# Designing a nanobody against PqqD

This site on coenzyme PQQ synthesis protein D (PqqD) from Methylomonas methanica poses a mixed chemical problem. Hydrophobic side chains lie among acidic and basic ones, across helices and strands, so a binder must cover nonpolar surface without stranding polar groups.

Target sequence: MSRVYRLETPPVIVSDYNDEVVVYNILSTSVHLLDSFSFRLLLSANQSTGNNELIEDAERELKISFESAKEYVDNALIAFRKLGLLA

Starting nanobody: QVQLVESGGSLVQPGGSLRLSCAASGRTFSLSNMGWFRQAPGKEREFVAAITSKGSRTNYADSAKGRFTLSRDNTKNTVYLQMNSLKPDDTAVYYCAALYGVVDLYRPDLYVYWGQGTQVTVSS

All structures here are models, and every effect on binding is a prediction drawn from them, not a measurement. Numbering is sequential along each chain, rather than by an antibody scheme. Mutations are always in the nanobody, and each mutant is compared with the baseline, the best design so far.

## 1. Positions 99 and 100

The first mutant has threonine in place of Leu99, which grazes target Ala79, and arginine in place of Tyr100, which rests against target Glu71, Tyr72 and Asn75. Both lie in CDR3. Predicted affinity is lower, and no reliable pose emerges. Losing nonpolar surface at either position could be responsible.

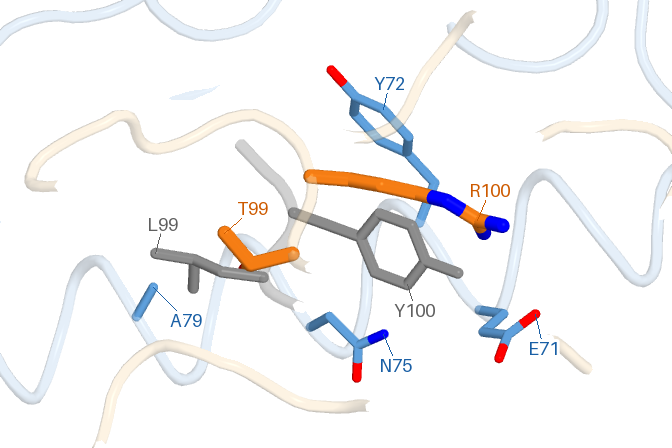
Thr99 and Arg100 near target Glu71, Tyr72, Asn75 and Ala79, with old side chains gray, new ones orange and target residues blue. Only one of the repeated predictions is pictured each time, with dashes for its possible hydrogen bonds; some don't hold up in repeat predictions, and the text doesn't count them.

## 2. Positions 101 and 102

Glutamine goes in place of Gly101, whose backbone hydrogen-bonds to target Ser38, and leucine in place of Val102, which contacts target Phe80 and Leu83. The pair is predicted to be tolerated, without displacing the baseline. Gln101 reaches the target's Tyr72 backbone and Ala76, and Leu102 meets its Asp35. Nanobody Val103 loses its backbone bond to target Leu33, perhaps offsetting these gains.

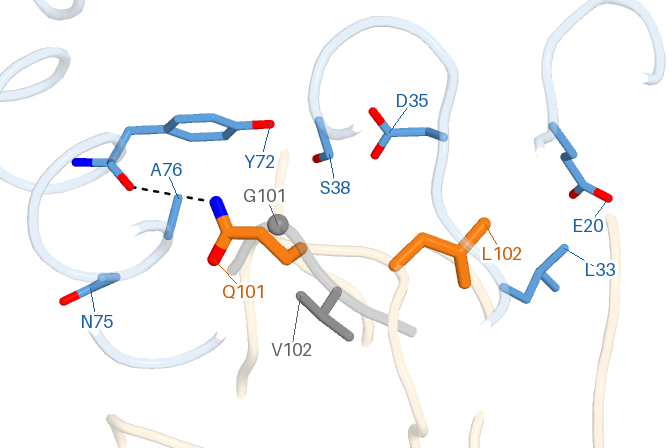
Gln101 and Leu102 with target Asp35, Ser38, Tyr72 and Ala76.

## 3. Positions 107 and 110

This mutant carries tyrosine in place of Arg107 and glutamate in place of Leu110. The leucine lies against target Lys82 and Leu83, which the arginine only brushes. Predicted affinity is about the same, and the baseline stays. Tyr107 finds no lasting partner, while Glu110 touches Leu83 and hydrogen-bonds to target His32. New CDR1 contacts with target Glu67 and Glu71 may compensate for losses elsewhere.

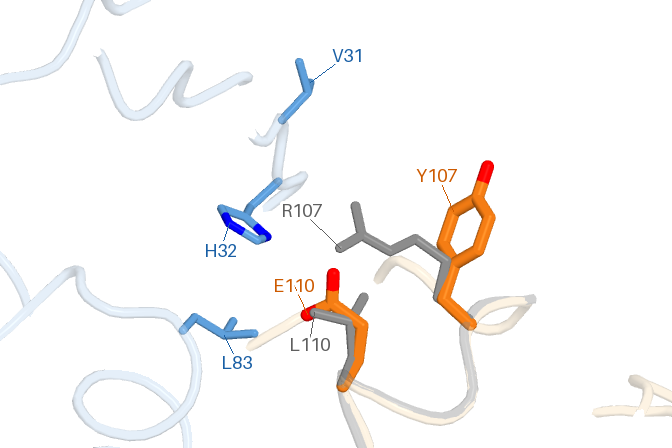
Tyr107 and Glu110 near target His32 and Leu83, with the old binder laid onto the new pose.

## 4. Positions 101 and 104

Tyrosine in place of Gly101, the partner of target Ser38, accompanies valine in place of Asp104, which hydrogen-bonds to target His32. The combination is predicted to be damaging, and its placement is uncertain. The ring may crowd the site, and valine cannot make the aspartate's side-chain bond.

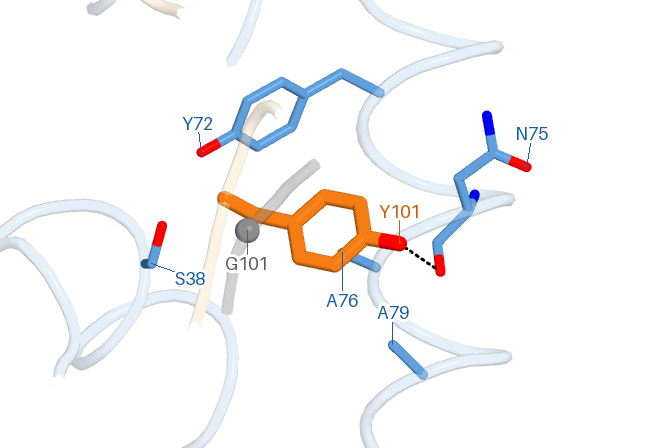
Tyr101 among target Ser38, Tyr72, Asn75, Ala76 and Ala79.

## 5. Positions 56 and 101

Aspartate stands in place of CDR2's Ser56, which skims target Glu20, and serine in place of Gly101, bonded to target Ser38. Predicted affinity hardly moves, so neither is kept. Asp56 makes no persistent contact. Ser101 retains the backbone bond and meets target Tyr72 and Ala76, suggesting room for a small side chain.

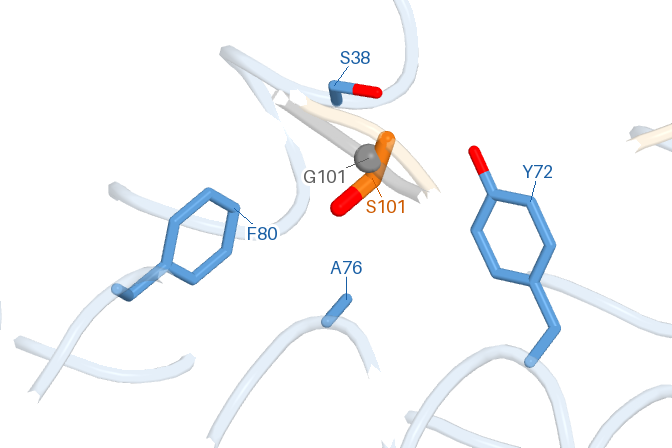
Ser101 beside target Ser38, Tyr72, Ala76 and Phe80.

## 6. Positions 31 and 104

Here glutamine sits in place of Leu31, a CDR1 residue nestled against target Leu62, Ile64 and Tyr72, and proline in place of Asp104, the partner of target His32. Predicted affinity is much lower, with no dependable pose. Glutamine probably suits that oily patch poorly, while proline lacks both a carboxylate and a backbone NH.

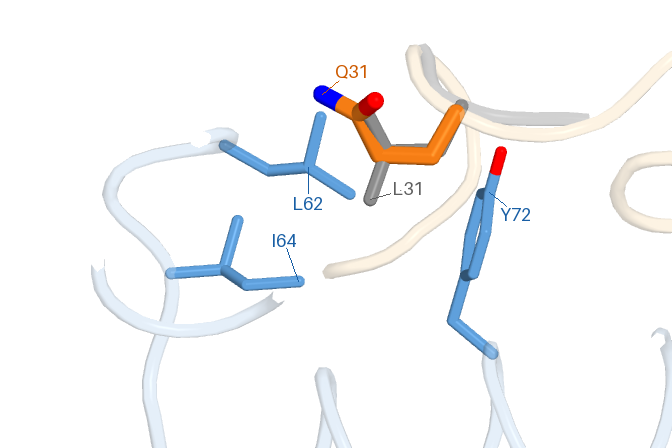
Gln31 facing target Leu62, Ile64 and Tyr72.

## 7. Positions 102 and 103

The mutations are asparagine in place of Val102, which touches target Phe80 and Leu83, and isoleucine in place of Val103, which contacts target Leu33 and pairs with its backbone. Predicted affinity is higher, and this mutant becomes the baseline.

The loop appears to shift register. Asn102 bonds through its backbone to target Asp35 and Ser38, Ile103 settles among target Leu34, Ser38, Ala76, Ala79 and Phe80, and nanobody Asp104 takes over the pairing with Leu33. The gain plausibly comes from combining backbone bonds with a filled hydrophobic pocket, though neither mutation can be credited alone.

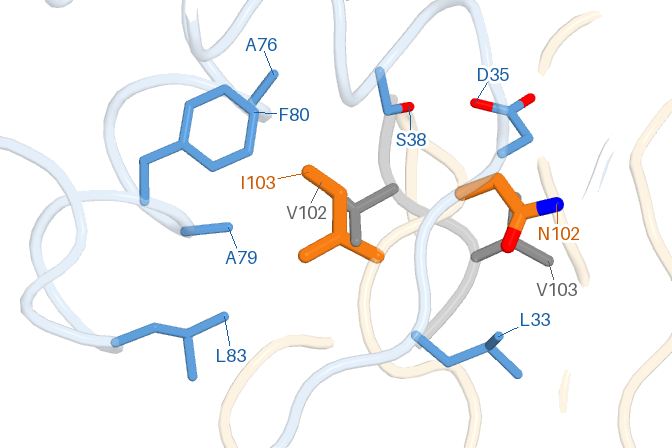
Asn102 and Ile103 with target Leu33, Asp35, Ser38 and Phe80, with the old binder laid onto the new pose.

## 8. Positions 106 and 108

Arginine comes in place of Tyr106, which hydrogen-bonds to the backbone of target Val31, and alanine in place of Pro108, which has no regular partner. These mutations are predicted to be damaging. Neither new residue holds a contact, and nanobody Asp104 loses its backbone pairing with target Leu33. Removing the aromatic ring or the rigid proline may loosen the loop.

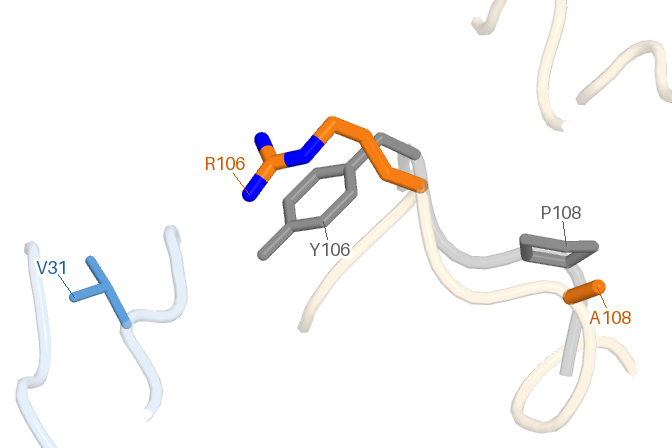
Arg106 and Ala108 near target Val31.

## 9. Position 110

The sole mutation is glutamate in place of Leu110, which now covers target Ala79, Lys82 and Leu83. Predicted affinity is much lower, and the pose is unresolved. Burying a charge here is probably costly despite the nearby lysine. Mutant 3 accommodated the same glutamate, but with a different loop and an accompanying mutation.

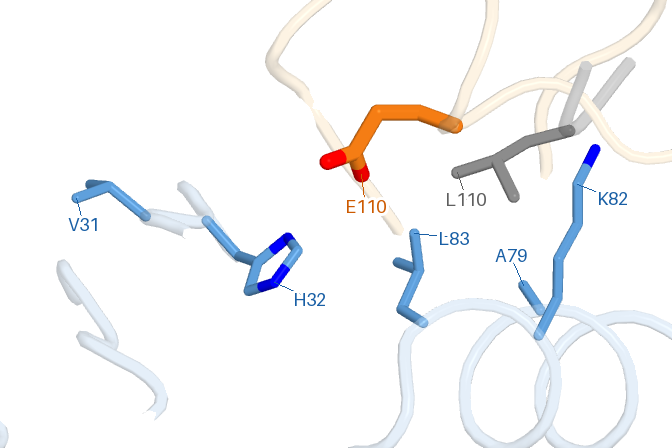
Glu110 near target His32, Ala79, Lys82 and Leu83.

## 10. Position 106

This mutant has tryptophan in place of Tyr106, the hydrogen-bond partner of target Val31. It is predicted to be tolerated, leaving the baseline as it is. Trp106 leans on target Leu33, while nanobody Arg27 loses a salt bridge to target Glu67. The new packing may roughly balance the lost polar contacts.

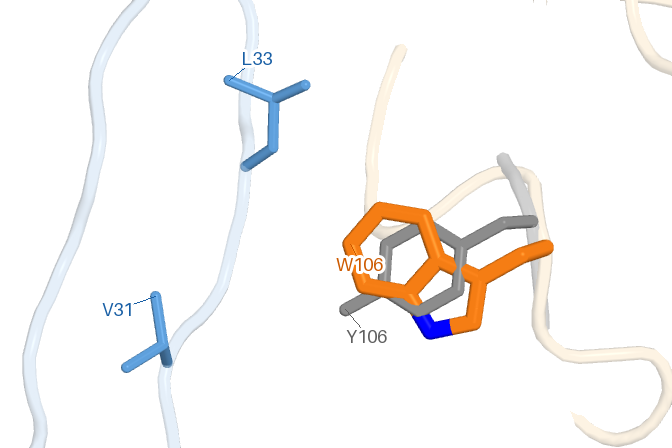
Trp106 beside target Val31 and Leu33.

## 11. Position 101

Threonine goes in place of Gly101, now only lightly touching target Ser38 and Tyr72. The mutation is predicted to be advantageous and joins the baseline. Thr101 fits against target Ala76 and Phe80, and nanobody Tyr100 gains hydrogen bonds to target Glu71 and Tyr72. A short, branched side chain seems to fill the gap, although serine and glutamine were tried only in pairs on the starting design.

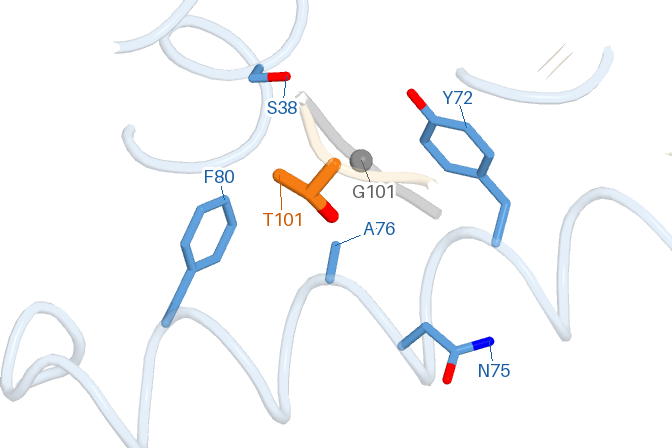
Thr101 among target Ser38, Tyr72, Ala76 and Phe80.

## 12. Positions 57 and 100

Histidine in place of Arg57, which forms a salt bridge with target Glu20, comes with glutamate in place of Tyr100, which lies along target Glu71, Tyr72 and Asn75. Predicted affinity is much lower. His57 scarcely reaches Glu20, and Glu100 sits close to the like-charged Glu71. Lost attraction and added repulsion probably both contribute.

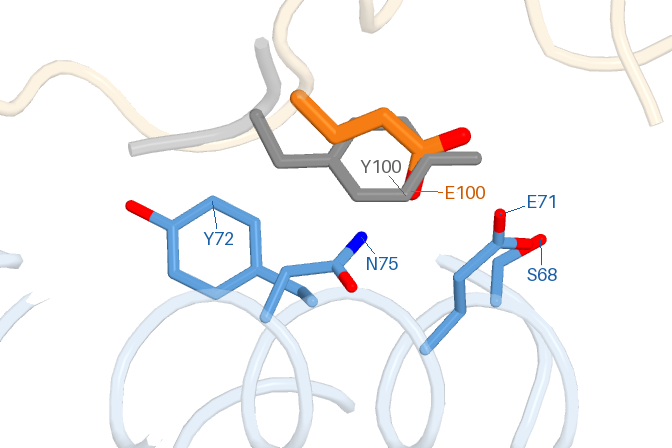
Glu100 near target Ser68, Glu71, Tyr72 and Asn75.

## 13. Position 104

Glutamate stands in place of Asp104, which hydrogen-bonds to target His32 and the Leu33 backbone. This conservative change is predicted to be severely damaging, and no convincing pose forms. The charge is unchanged, so the extra methylene likely spoils a tight hydrogen-bond geometry.

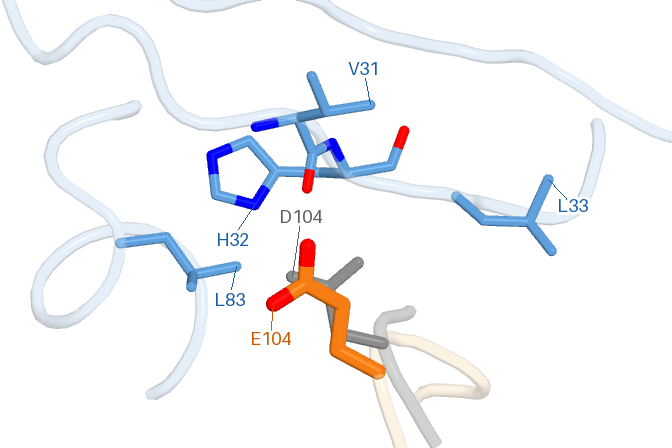
Glu104 beside target Val31, His32, Leu33 and Leu83.

## 14. Positions 28 and 110

This mutant combines glutamine in place of Thr28, in slight contact with target Ser68, and glutamate in place of Leu110, which covers target Ala79, Lys82 and Leu83. Predicted affinity is far lower, with no settled pose. Glu110 alone had a similar effect in mutant 9, so little can be inferred about Gln28.

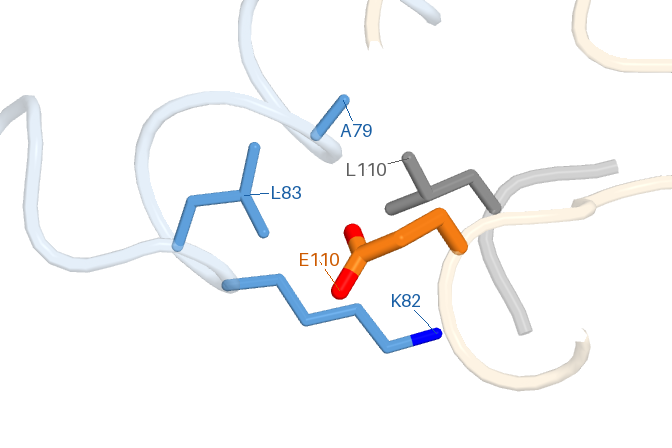
Glu110 facing target Ala79, Lys82 and Leu83.

## 15. Positions 100 and 106

Leucine goes in place of Tyr100, which contacts target Asn75 and hydrogen-bonds to Glu71 and Tyr72, and tryptophan in place of Tyr106, now barely reaching target Val31. Predicted affinity is higher, and both enter the baseline. Leu100 packs against the same helix residues without the hydrogen bonds, suggesting that nonpolar fit matters more, and Trp106 meets target Leu33. Tryptophan's earlier neutral result hints at a role for leucine, but the baseline has since changed.

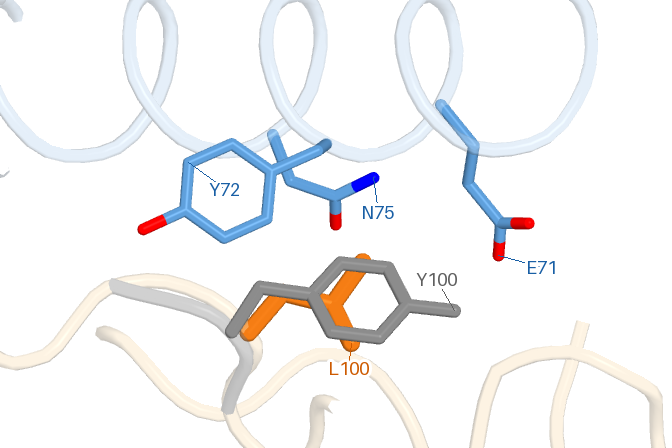
Leu100 against target Glu71, Tyr72 and Asn75.

## 16. Positions 100 and 102

Phenylalanine in place of Leu100, which rests on target Glu71, Tyr72 and Asn75, is paired with glutamine in place of Asn102, whose backbone bonds to target Asp35 and Ser38. The mutant is predicted to be damaging. Both larger residues keep their predecessors' contacts, so these do not explain the decline.

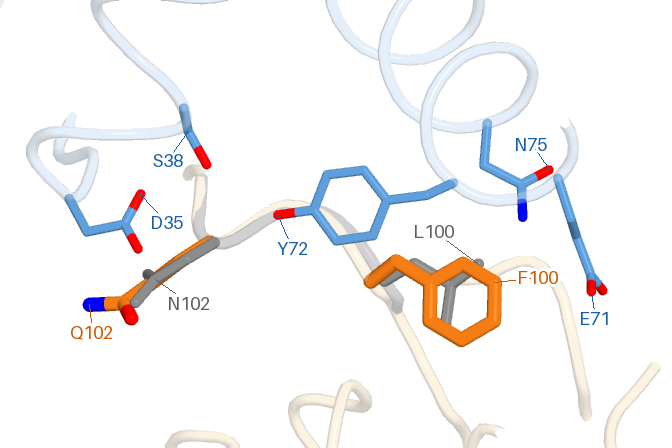
Phe100 and Gln102 with target Asp35, Ser38, Glu71, Tyr72 and Asn75.

## 17. Positions 57 and 100

Glutamate sits in place of Arg57, the salt-bridge partner of target Glu20, and lysine in place of Leu100, which contacts target Glu71, Tyr72 and Asn75. Predicted affinity is much lower, and the model finds no trustworthy pose. Glu57 would be expected to repel Glu20, and Lys100 brings charge to a spot that seems to prefer nonpolar packing.

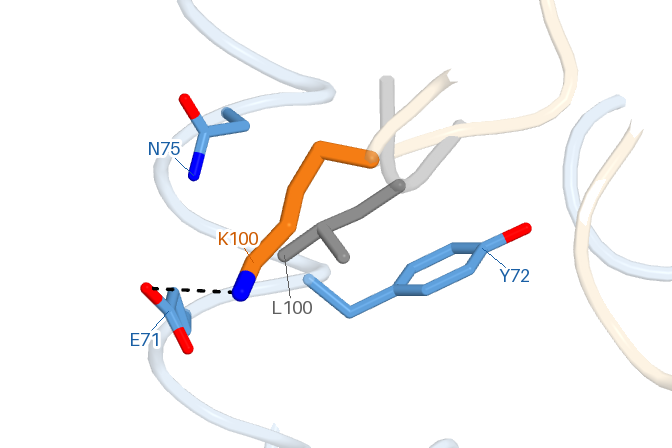
Lys100 near target Glu71, Tyr72 and Asn75.

## 18. Positions 31 and 104

The mutations are glycine in place of Leu31, which touches target Leu62 and Ile64, and serine in place of Asp104, bonded to target His32 and Leu33. Together they are predicted to be strongly damaging. Gly31 leaves the hydrophobic patch uncovered. Ser104 keeps the His32 bond and backbone pairing but loses the side-chain bond to Leu33. Either loss could matter.

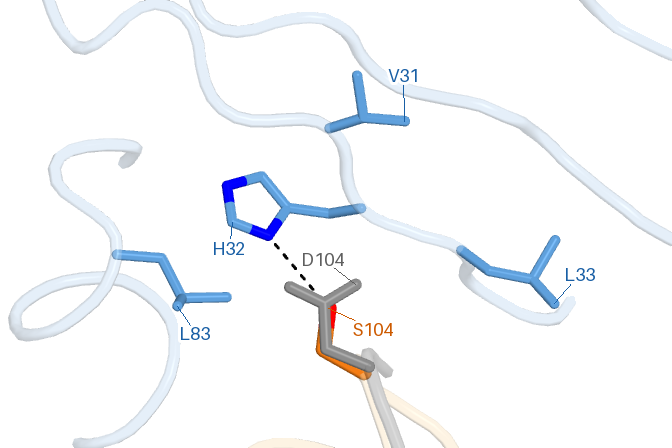
Ser104 beside target Val31, His32, Leu33 and Leu83.

## 19. Position 112

This mutant has asparagine in place of Val112, which just grazes target Asn75. Predicted affinity is essentially unchanged, and the baseline stands. Asn112 contacts and hydrogen-bonds to Asn75, perhaps merely replacing bonds to water.

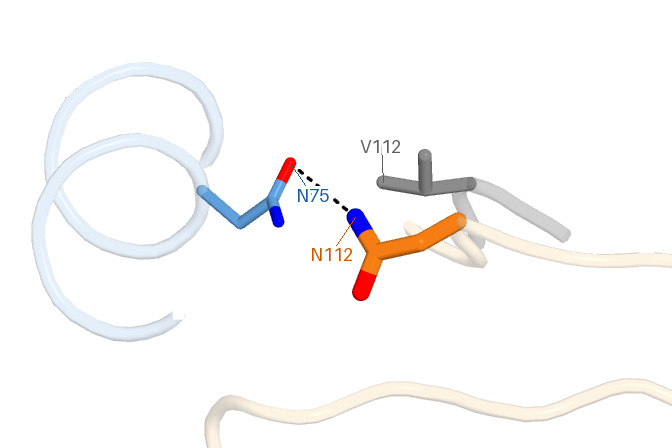
Asn112 next to target Asn75.

## What the target favors

Mutant 15 is the best design overall, with a confidently modeled interface and much higher predicted affinity than the start. It carries Leu100, Thr101, Asn102, Ile103 and Trp106.

Final nanobody: QVQLVESGGSLVQPGGSLRLSCAASGRTFSLSNMGWFRQAPGKEREFVAAITSKGSRTNYADSAKGRFTLSRDNTKNTVYLQMNSLKPDDTAVYYCAALLTNIDLWRPDLYVYWGQGTQVTVSS

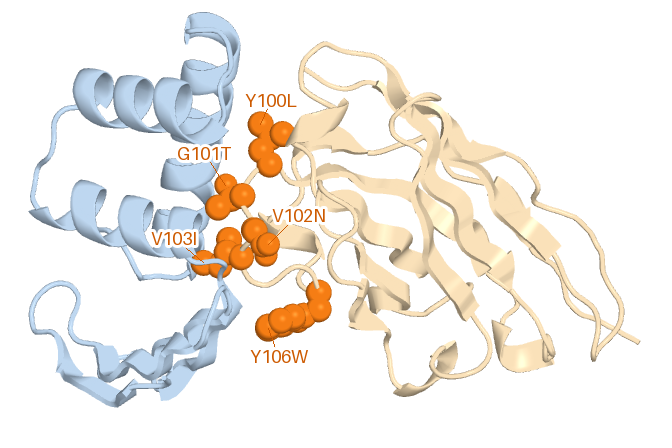
The final complex, with the target pale blue, the nanobody pale orange and side chains that differ from the start as orange spheres.

The predictions favor an interface centered on CDR3. On the hydrophobic side, they favor leucine at 100 against the target's Glu71–Asn75 stretch, compact threonine at 101 against its Ala76 and Phe80, isoleucine at 103 against its Leu34, Phe80 and Leu83, and leucine at 110 over its Ala79, Lys82 and Leu83. On the polar side, they favor asparagine at 102 and aspartate at 104, bonding to target His32, Leu33, Asp35 and Ser38, with an aromatic residue nearby at 106.

Outside CDR3, the models support keeping Leu31 on target Leu62 and Ile64, and Arg57 opposite target Glu20, though both were changed only in pairs. They argue most directly against lengthening Asp104 or putting glutamate at 110 in the rearranged loop. Paired mutations also caution against charge at 100 and a bulky ring at 101.